The target was a YlxR domain-containing protein from Nitratifractor, or possibly a single domain of that protein.

Target sequence: MPVKKYPIRMCIACRNREPQHTLIRIQFESGQVMPYRGFGRSSYICRSCSQDSKRIKQLSKRFRIQEDVLVKLLKECTTDG

The binder was an antibody Fv, with residues numbered sequentially along each chain.

Starting design: VH: QVQLQHSGGGLEQPGGSLRISCAASGFTVKTSDMSWVRQAPGKGLQWVSTIGSYNGTTHYADSVRGRFTVSRDTSKNMVYLQMNSLRVEDTALYYCVKRSRYNDFWGQGTLVTVSS VL: DIQMTQSPATLSVSPGETVTLSCRASQSVEDNLAWYRHKAGQAPMILVSGASNRQSGAPARFSGSGYGTEFTLTITSLQSEDFAVYYCLQLESLLFTFGQGTKVEVK

A model of the two together, with the target as the first chain:
């Protein structure tokens, strides 16, 4: 049975390691967090952390954005892939 | 339907200036990453510059930095490349490229010739 | 700048053959790698992005593989429109760089 292999990546919030396709892919440009645009260095957040209010609060401080903005951004990443 | 219409190409002398343009339809340049890519006669593809969707941040290849300026007019949905201090090696077919996350869309290109 | 090196420079093959083109980066570009086919008189066409994601406009005979510094494009059962120049492009650095190209020509 052919198995599609994905690189293993670390969630920047909880540091758990998962296959890349299971993670939310984001990036930073000029200090601003954004969805991955198809180029440039990436960071990853697991879906568990994206749904955890304590983690969202910590990430919003780290990224210097409002919690509701971060939640909307992470939802956008999961619906667009 | 994404379309990229080129204009402004032509012949210039070394040391001269030229502005080339790309009119976009079917999408908004303000929210897109837009690149210029060129191909000199008999050579491969070379990336020239990008104007980013966020804040309009610009990036340039070393060979054109300080001489070329990429810009946009979001009200007219246009992207521009201002080329100053032109050199013979800038002679190329210049493509406007809309970059998407995993795909891109290319115009037909416009020819810029720099010769004395 | 990240240097992209393609091999071979030129490949002479017959229609129907399967070929593999190589692209090497001077430093890791992770999966930020695209492949293009460039036929004379046309704009380049993206075939693969993200190292292995074949684009909807690209025929199924194209497949990409690789991660980090070593990448390949495989073309099974070459068609007449596949005799063209192929480029890899690294998209990891914001100073994008193309490889020098591989020319695939009819034997």
């Amino acid at each position: 049975m052919p198995v599609k292999k994905y690189p293993i990546r670390m969630c920047i919030a909880c540091r758990n390691r998962e296959p890349q396709h299971t993670l939310i892919r984001i990036q930073f440009e000029s200090g601003q967090v954004m969805p991955y645009r198809g180029f440039g260095r990436s960071s990853y957040i697991c879906r568990s952390c994206s749904q955890d209010s304590k983690r969202i609060k910590q990430l919003s401080k780290r990224f210097r954005i409002q919690e509701d903005v971060l939640v909307k951004l992470l939802k956008e990443c999961t619906t667009d892939g | 339907q994404v379309q990229l219409q080129h204009s402004g190409g032509g012949l210039e002398q070394p040391g001269g200036s030229l502005r080339i343009s790309c009119a976009a339809s079917g999408f908004t340049v303000k929210t897109s990453d837009m690149s210029w890519v060129r191909q000199a006669p008999g050579k491969g593809l070379q990336w020239v510059s990008t104007i980013g969707s966020y804040n309009g941040t610009t990036h340039y290849a070393d060979s054109v930095r300080g001489r070329f300026t990429v810009s946009r007019d979001t009200s007219k949905n246009m992207v521009y490349l201002q080329m100053n201090s032109l050199r013979v090696e800038d002679t190329a077919l210049y493509y406007c490229v809309k970059r998407s996350r995993y795909n891109d869309f290319w115009g037909q290109g416009t020819l810029v010739t720099v010769s004395s | 700048d990240i240097q992209m090196t393609q091999s071979p420079a030129t490949l002479s093959v017959s229609p129907g053959e399967t070929v593999t083109l190589s692209c090497r980066a001077s430093q890791s570009v992770e999966d930020n790698l695209a492949w293009y086919r460039h036929k004379a008189g046309q704009a380049p066409m993206i075939l693969v992005s993200g190292a292995s994601n074949r684009q909807s406009g690209a025929p199924a005979r194209f497949s990409g593989s690789g991660y980090g510094t070593e990448f390949t494009l495989t073309i099974t059962s070459l068609q007449s429109e596949d005799f063209a120049v192929y480029y890899c492009l690294q998209l990891e650095s914001l100073l994008f760089t193309f490889g020098q190209g591989t020319k695939v020509e009819v034997k």

The site centred on a target loop running from Y36 to R41, together with nearby residues including R9, R25, E29, Q32 and Y44 in strands and Q20 in a helix. Nothing was measured: the structures were computed, and every effect on binding was a judgement based on how the modelled interface scored.

## Variant 1

Swapping heavy-chain R to H at position 99 and light-chain E to D at position 30 made the modelled interaction stronger. In CDR-L1, E30 had only grazed target Y44, whereas D30 hydrogen-bonded to it and formed salt bridges with target R9 and R25. The shorter side chain probably placed its charge better between these arginines. In CDR-H3, H99 brushed target F39, where R99 had made no lasting contact, and it may also have contributed. Both swaps were carried forward.

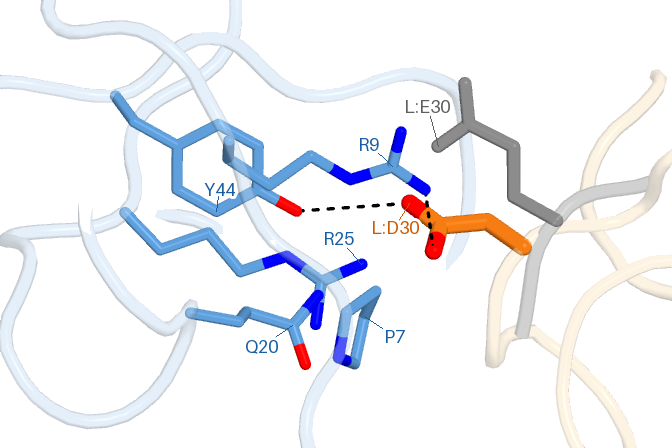
Light-chain E to D at position 30 is shown near target R9, R25 and Y44, with the old side chain gray, the new one orange and target residues blue. Each close-up shows one of several predicted models, with close polar atoms joined by dashes; the text counts only contacts that most of the models share.

## Variant 2

With heavy-chain D to E at position 33 and S to D at position 53, the design was predicted to bind far worse than the best design so far. D33, in CDR-H1, had formed a salt bridge with target R37 and rested against F39, while S53, in CDR-H2, had just reached R37. Acids might seem suited to an arginine, but the variant could not be placed reliably on the target, leaving the cause unclear.

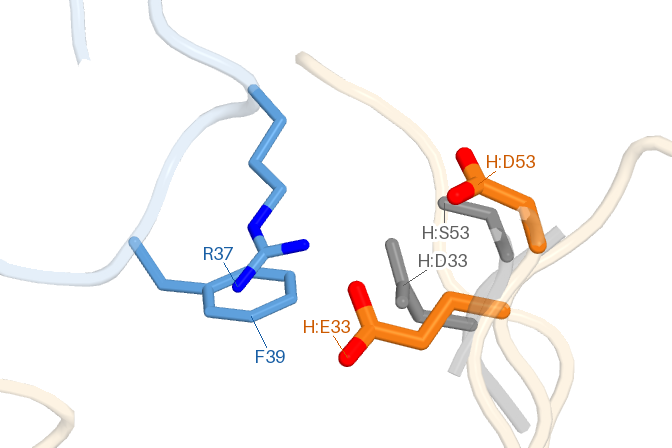
Heavy-chain D to E at position 33 and S to D at position 53 are overlaid on the earlier pose beside target R37 and F39.

## Variant 3

Light-chain L to P at position 94 and F to L at position 96 were together expected to reduce affinity. Both original CDR-L3 side chains had lain against target F39, and neither replacement kept a steady contact. The smaller residues probably left that ring less enclosed, a loss that a new backbone hydrogen bond between light-chain E92 and target R41 did not offset.

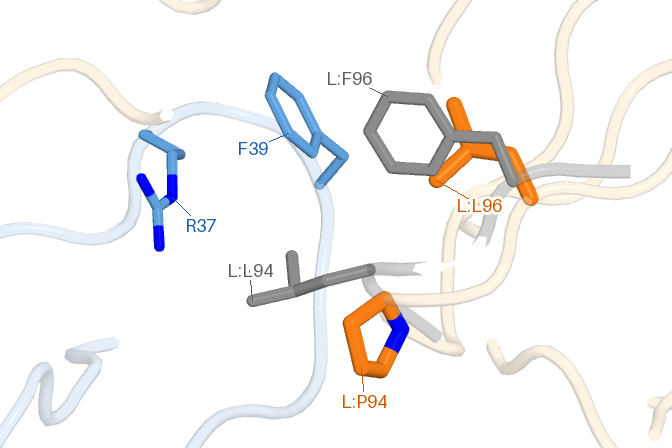
Light-chain L to P at position 94 and F to L at position 96 are shown with target R37 and F39.

## Variant 4

This variant combined heavy-chain H to Y at position 99 with light-chain D to Q at position 30 and L to V at position 91, and the modelled interaction became much weaker. No dependable pose emerged. Glutamine lacked the charge with which D30 had paired with target R9 and R25. The other swaps changed side-chain sizes beside target F39, which L91 had contacted and H99 had brushed. Any of these could have mattered.

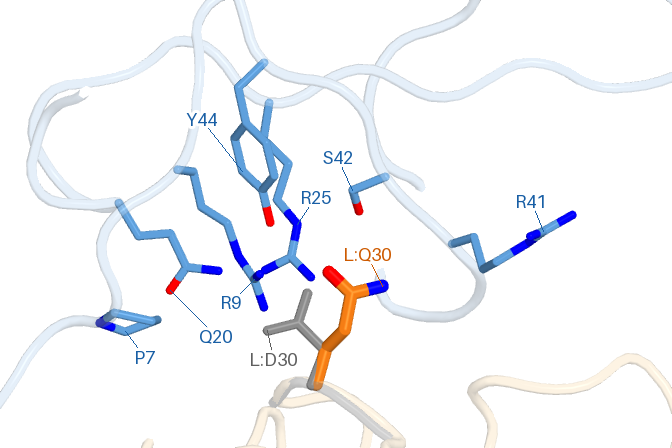
Light-chain D to Q at position 30 is overlaid on the earlier pose near target R9, R25 and Y44.

## Variant 5

Heavy-chain D to A at position 33, paired with light-chain L to F at position 94, was predicted to bind more weakly. Both new residues still touched target F39, but alanine could not keep the salt bridge to R37. Heavy-chain R101 also left target R37 and paired with D80, while light-chain D30 lost its bridge to target R25. The weakening may have reflected this reduced hold on the target's arginines.

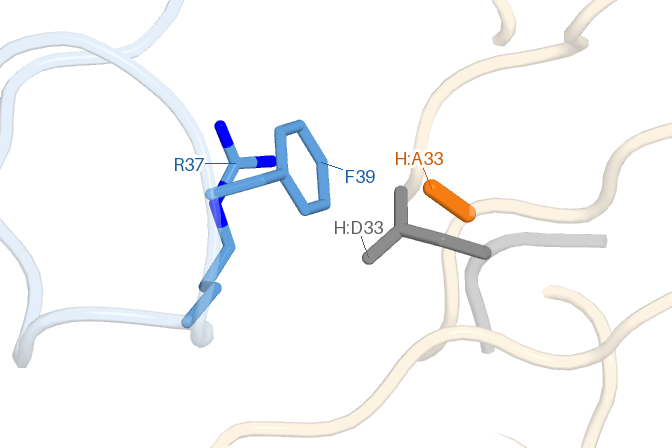
Heavy-chain D to A at position 33 is shown beside target R37 and F39.

## Variant 6

Heavy-chain Y to N at position 54 and S to E at position 100, with light-chain L to K at position 91, left predicted binding about the same. In CDR-H2, Y54 had touched target E29 and hydrogen-bonded to Q32, while the smaller N54 reached only E29. Heavy-chain E100 merely skimmed target R37 and G38. Light-chain K91 preserved leucine's contact with target F39 and its backbone hydrogen bond to G40, probably because lysine also has a long nonpolar stem. The swaps were not kept.

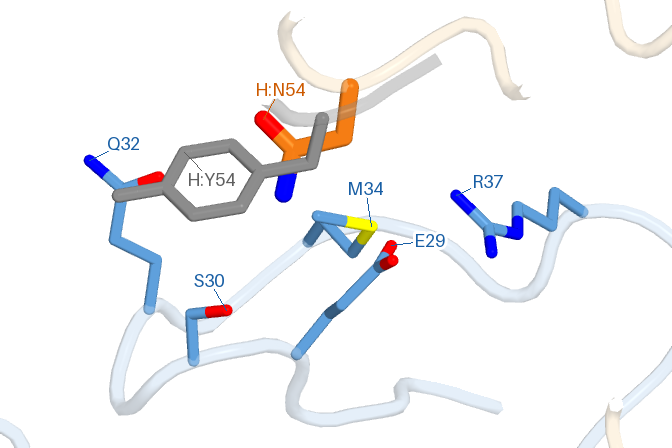
Heavy-chain Y to N at position 54 is shown near target E29, Q32 and M34.

## Variant 7

Swapping heavy-chain Y to G at position 54 and light-chain F to V at position 96 was expected to reduce affinity sharply. The rings removed had met target E29 and Q32, and target F39, respectively. The model found no convincing placement, perhaps because the binder had lost contact surface in separate parts of the site at once.

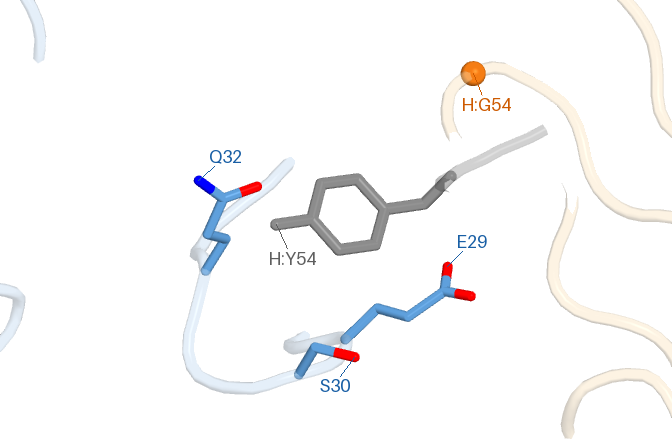
Heavy-chain Y to G at position 54 is overlaid on the earlier pose near target E29, S30 and Q32.

## Variant 8

Light-chain D to Q at position 31 and N to Q at position 32 gave a design predicted to bind much more weakly. In CDR-L1, D31 had formed a salt bridge with target R25. N32 had touched target F39 and hydrogen-bonded to Y36 and the backbone of G40. The pose became uncertain, so it could only be inferred that the lost charge or longer side chains upset this close fit.

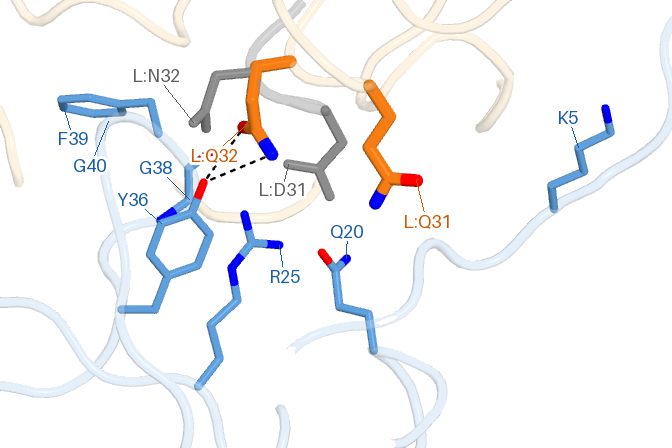
Light-chain D to Q at position 31 and N to Q at position 32 are shown with target R25, Y36, F39 and G40.

## Variant 9

Heavy-chain G to L at position 52 and S to A at position 53 were expected to enhance affinity. Glycine had made no steady contact, but leucine reached from CDR-H2 to target F39. A53 gave up serine's faint contact with target R37. Extra nonpolar surface against F39 was the likeliest explanation, although the swaps were not tested separately. Both entered the best design so far.

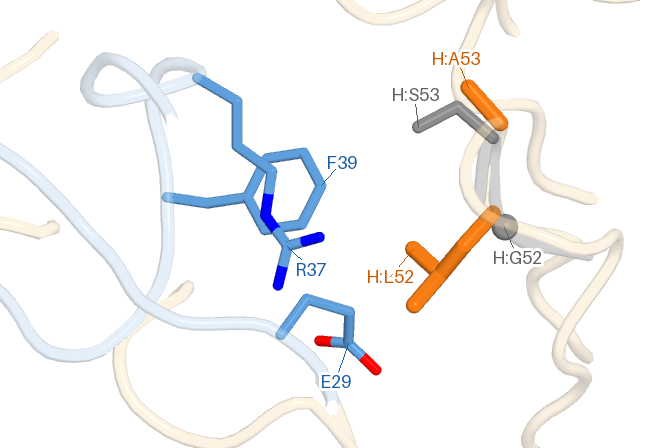
Heavy-chain G to L at position 52 and S to A at position 53 are shown with target E29, R37 and F39.

## Variant 10

When heavy-chain R to S at position 101 accompanied light-chain N to Q at position 32, the modelled interaction got far weaker. R101 had extended from CDR-H3 along target Y36 and R37, a reach that serine could hardly match. Glutamine may also have been too long to reproduce the hydrogen bonds of N32 to the same loop. Without a trustworthy pose, neither idea could be checked.

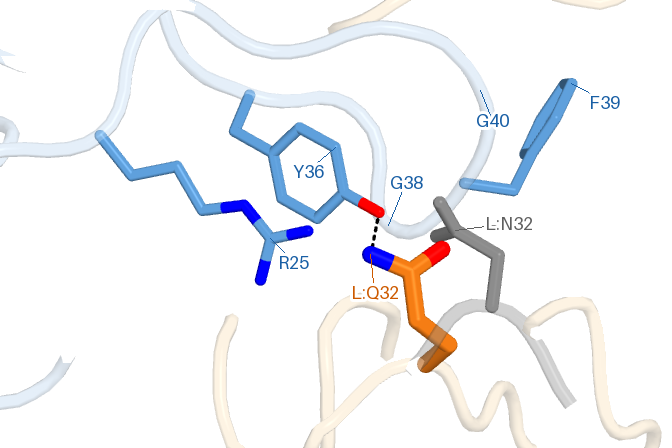
Light-chain N to Q at position 32 is shown beside target Y36, F39 and G40.

## Variant 11

The variant with heavy-chain L to V at position 52 and light-chain L to F at position 91 was predicted to bind far worse. Both leucines had bordered target F39, and no reliable complex was obtained without them. Valine may have fallen short of the ring, or phenylalanine may have crowded the spot where the binder's backbone met target G40.

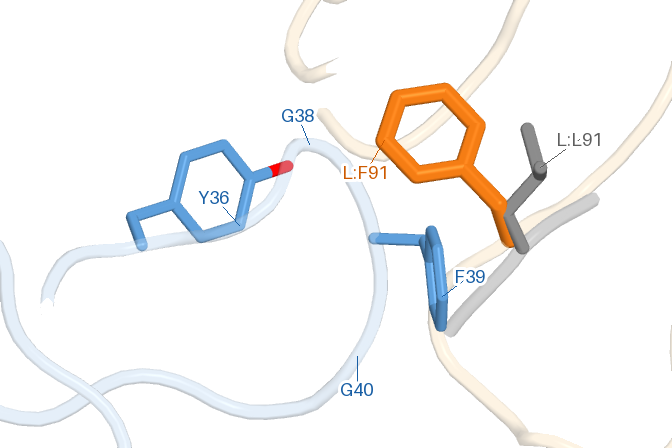
Light-chain L to F at position 91 is overlaid on the earlier pose beside target F39 and G40.

## Variant 12

Heavy-chain S to E at position 100, with light-chain Q to A at position 55 and L to K at position 91, was predicted to bind more tightly. The contacts did not explain why. E100 only grazed target R37 and G38, position 55 in CDR-L2 had no steady contact before or after, and K91 met target F39 and G40 as leucine had. Variant 6 had included E100 and K91 without a gain, but in a different background and with heavy-chain Y54 replaced. All three swaps were carried forward.

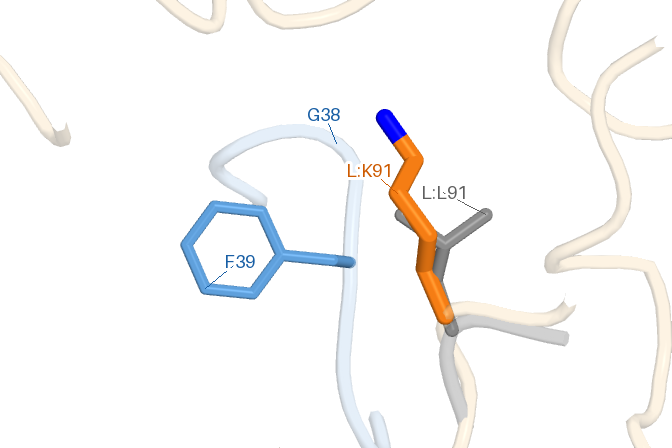
Light-chain L to K at position 91 is shown beside target G38 and F39.

## Variant 13

Combining heavy-chain L to R at position 52 with light-chain N to V at position 32 and E to I at position 92 weakened the modelled interaction. R52 still touched target F39 and gained a salt bridge to E29, but its positive charge lay close to target R37. V32 stayed against F39 without asparagine's hydrogen bonds, and I92 traded a salt bridge with target R41 for nonpolar contact. These costs apparently outweighed the gains.

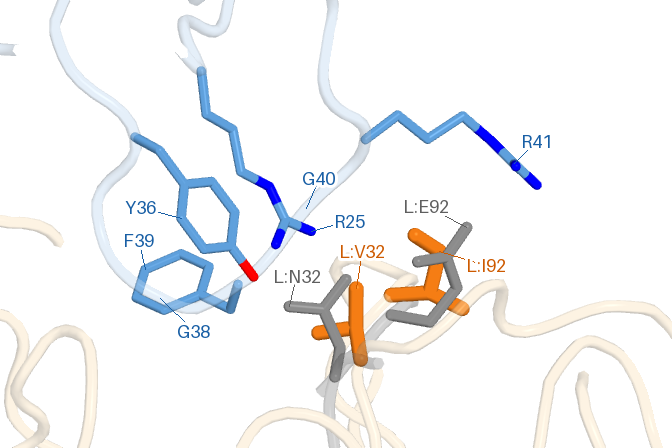
Light-chain N to V at position 32 and E to I at position 92 are shown with target Y36, F39, G40 and R41.

## Variant 14

Light-chain N to D at position 32 and E to L at position 92 were expected to reduce affinity greatly. D32 kept the hydrogen bond to target Y36 but lost the contacts with F39 and G40, plausibly because aspartate cannot donate a hydrogen bond as asparagine does. It paired with target R25, while light-chain D30 lost that partner. L92 touched target R41 but had no charge to offer it.

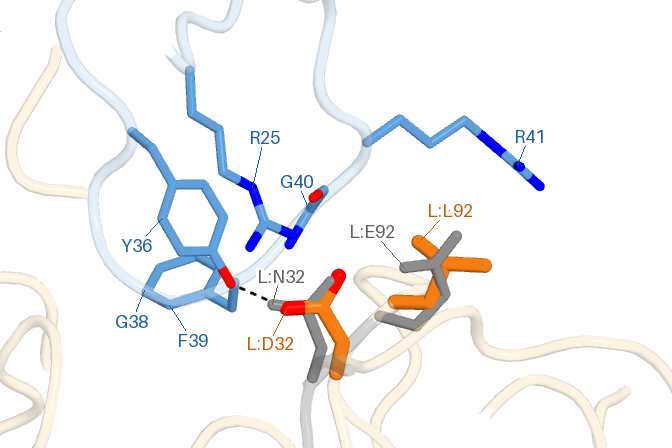
Light-chain N to D at position 32 and E to L at position 92 are shown with target R25, Y36, G40 and R41.

## Variant 15

With light-chain D to E at position 30 and D to N at position 31, the modelled interaction became much weaker. E30 made only glancing contact with target R9 and R25, where D30 had formed salt bridges. N31 hydrogen-bonded to R25, but lacked the salt bridge of D31 and its hydrogen bond to target Q20. Together with variant 1, this suggested that side-chain length mattered here as well as charge.

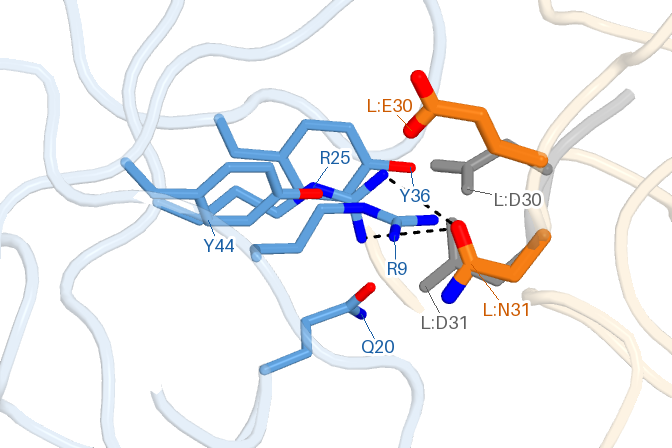
Light-chain D to E at position 30 and D to N at position 31 are shown with target R9, Q20, R25 and Y44.

## Variant 16

Heavy-chain D to I at position 33 and light-chain N to L at position 32 were predicted to make binding far worse. Both original residues had touched target F39, so nonpolar replacements might have seemed suitable. Leucine, however, could not supply the hydrogen bonds of N32 to target Y36 and G40. The variant had no credible pose, so the share of each swap remained unknown.

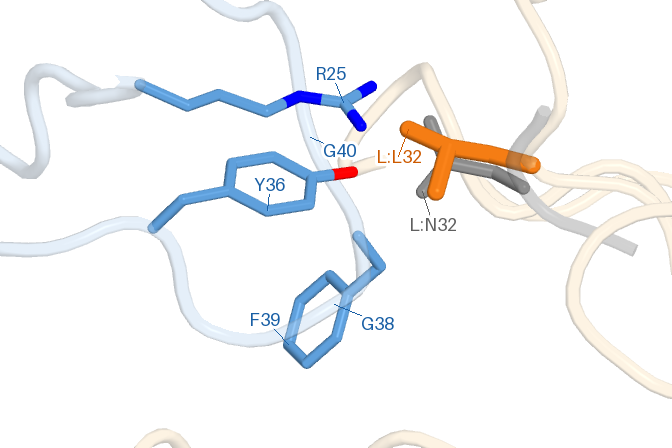
Light-chain N to L at position 32 is shown beside target Y36, F39 and G40.

## Variant 17

Heavy-chain D to E at position 33 and Y to L at position 54, with light-chain E to W at position 92, gave a design predicted to bind much more weakly. E33 touched target R37 as well as F39, but formed no salt bridge. L54 lost tyrosine's hydrogen bond to target Q32 and its contact with M34, while W92 leaned against target R41 in place of a salt bridge. Added contact around R37 and F39 seemingly could not replace those polar interactions.

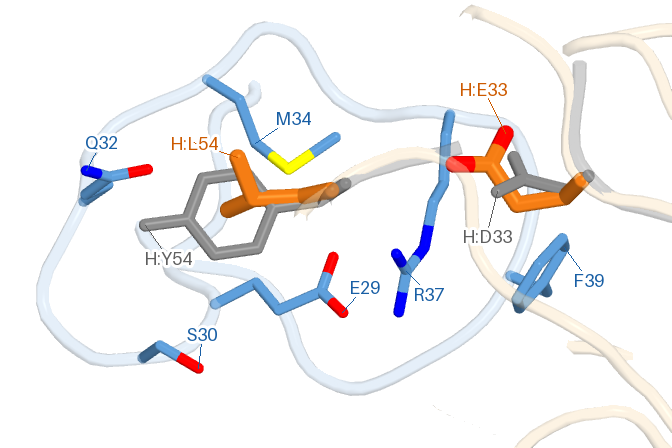
Heavy-chain Y to L at position 54 and D to E at position 33 are shown with target Q32, M34, R37 and F39.

## The final design and its target

Variant 12 was the best overall, carrying its own swaps and those of variants 1 and 9. It was predicted to bind far better than the starting design, although its modelled interface was only moderately confident.

Final design: VH: QVQLQHSGGGLEQPGGSLRISCAASGFTVKTSDMSWVRQAPGKGLQWVSTILAYNGTTHYADSVRGRFTVSRDTSKNMVYLQMNSLRVEDTALYYCVKHERYNDFWGQGTLVTVSS VL: DIQMTQSPATLSVSPGETVTLSCRASQSVDDNLAWYRHKAGQAPMILVSGASNRASGAPARFSGSGYGTEFTLTITSLQSEDFAVYYCLQKESLLFTFGQGTKVEVK

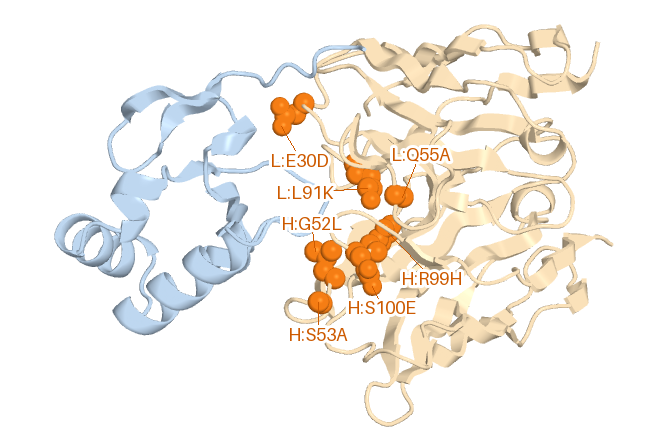
The whole final complex is shown with the target pale blue, the binder pale orange and side chains that differ from the start as orange spheres.

Because swaps always came in groups, the preferences at individual positions were inferences. The predictions favored enclosing target F39 with heavy-chain D33 and L52 and light-chain L94 and F96, plus leucine or lysine at light-chain position 91, whose backbone bonded to target G40. Light-chain N32 tied this cluster to target Y36 and G40, and every variant that replaced it was predicted to bind worse.

Around that centre, the predictions favored short acids at light-chain positions 30 and 31 for target R9 and R25, and light-chain E92 for target R41. Heavy-chain Y54 supplied a ring and a hydrogen bond near target Q32, and heavy-chain R101 gave a long reach to Y36 and R37. Light-chain Y67 against target P7 and R9, and light-chain S52 and N53 bonding to target K4, were never varied.

The predictions disfavored shrinking the side chains around target F39, replacing heavy-chain D33, lengthening or neutralizing the CDR-L1 aspartates, and trading well-placed hydrogen bonds or salt bridges for nonpolar bulk.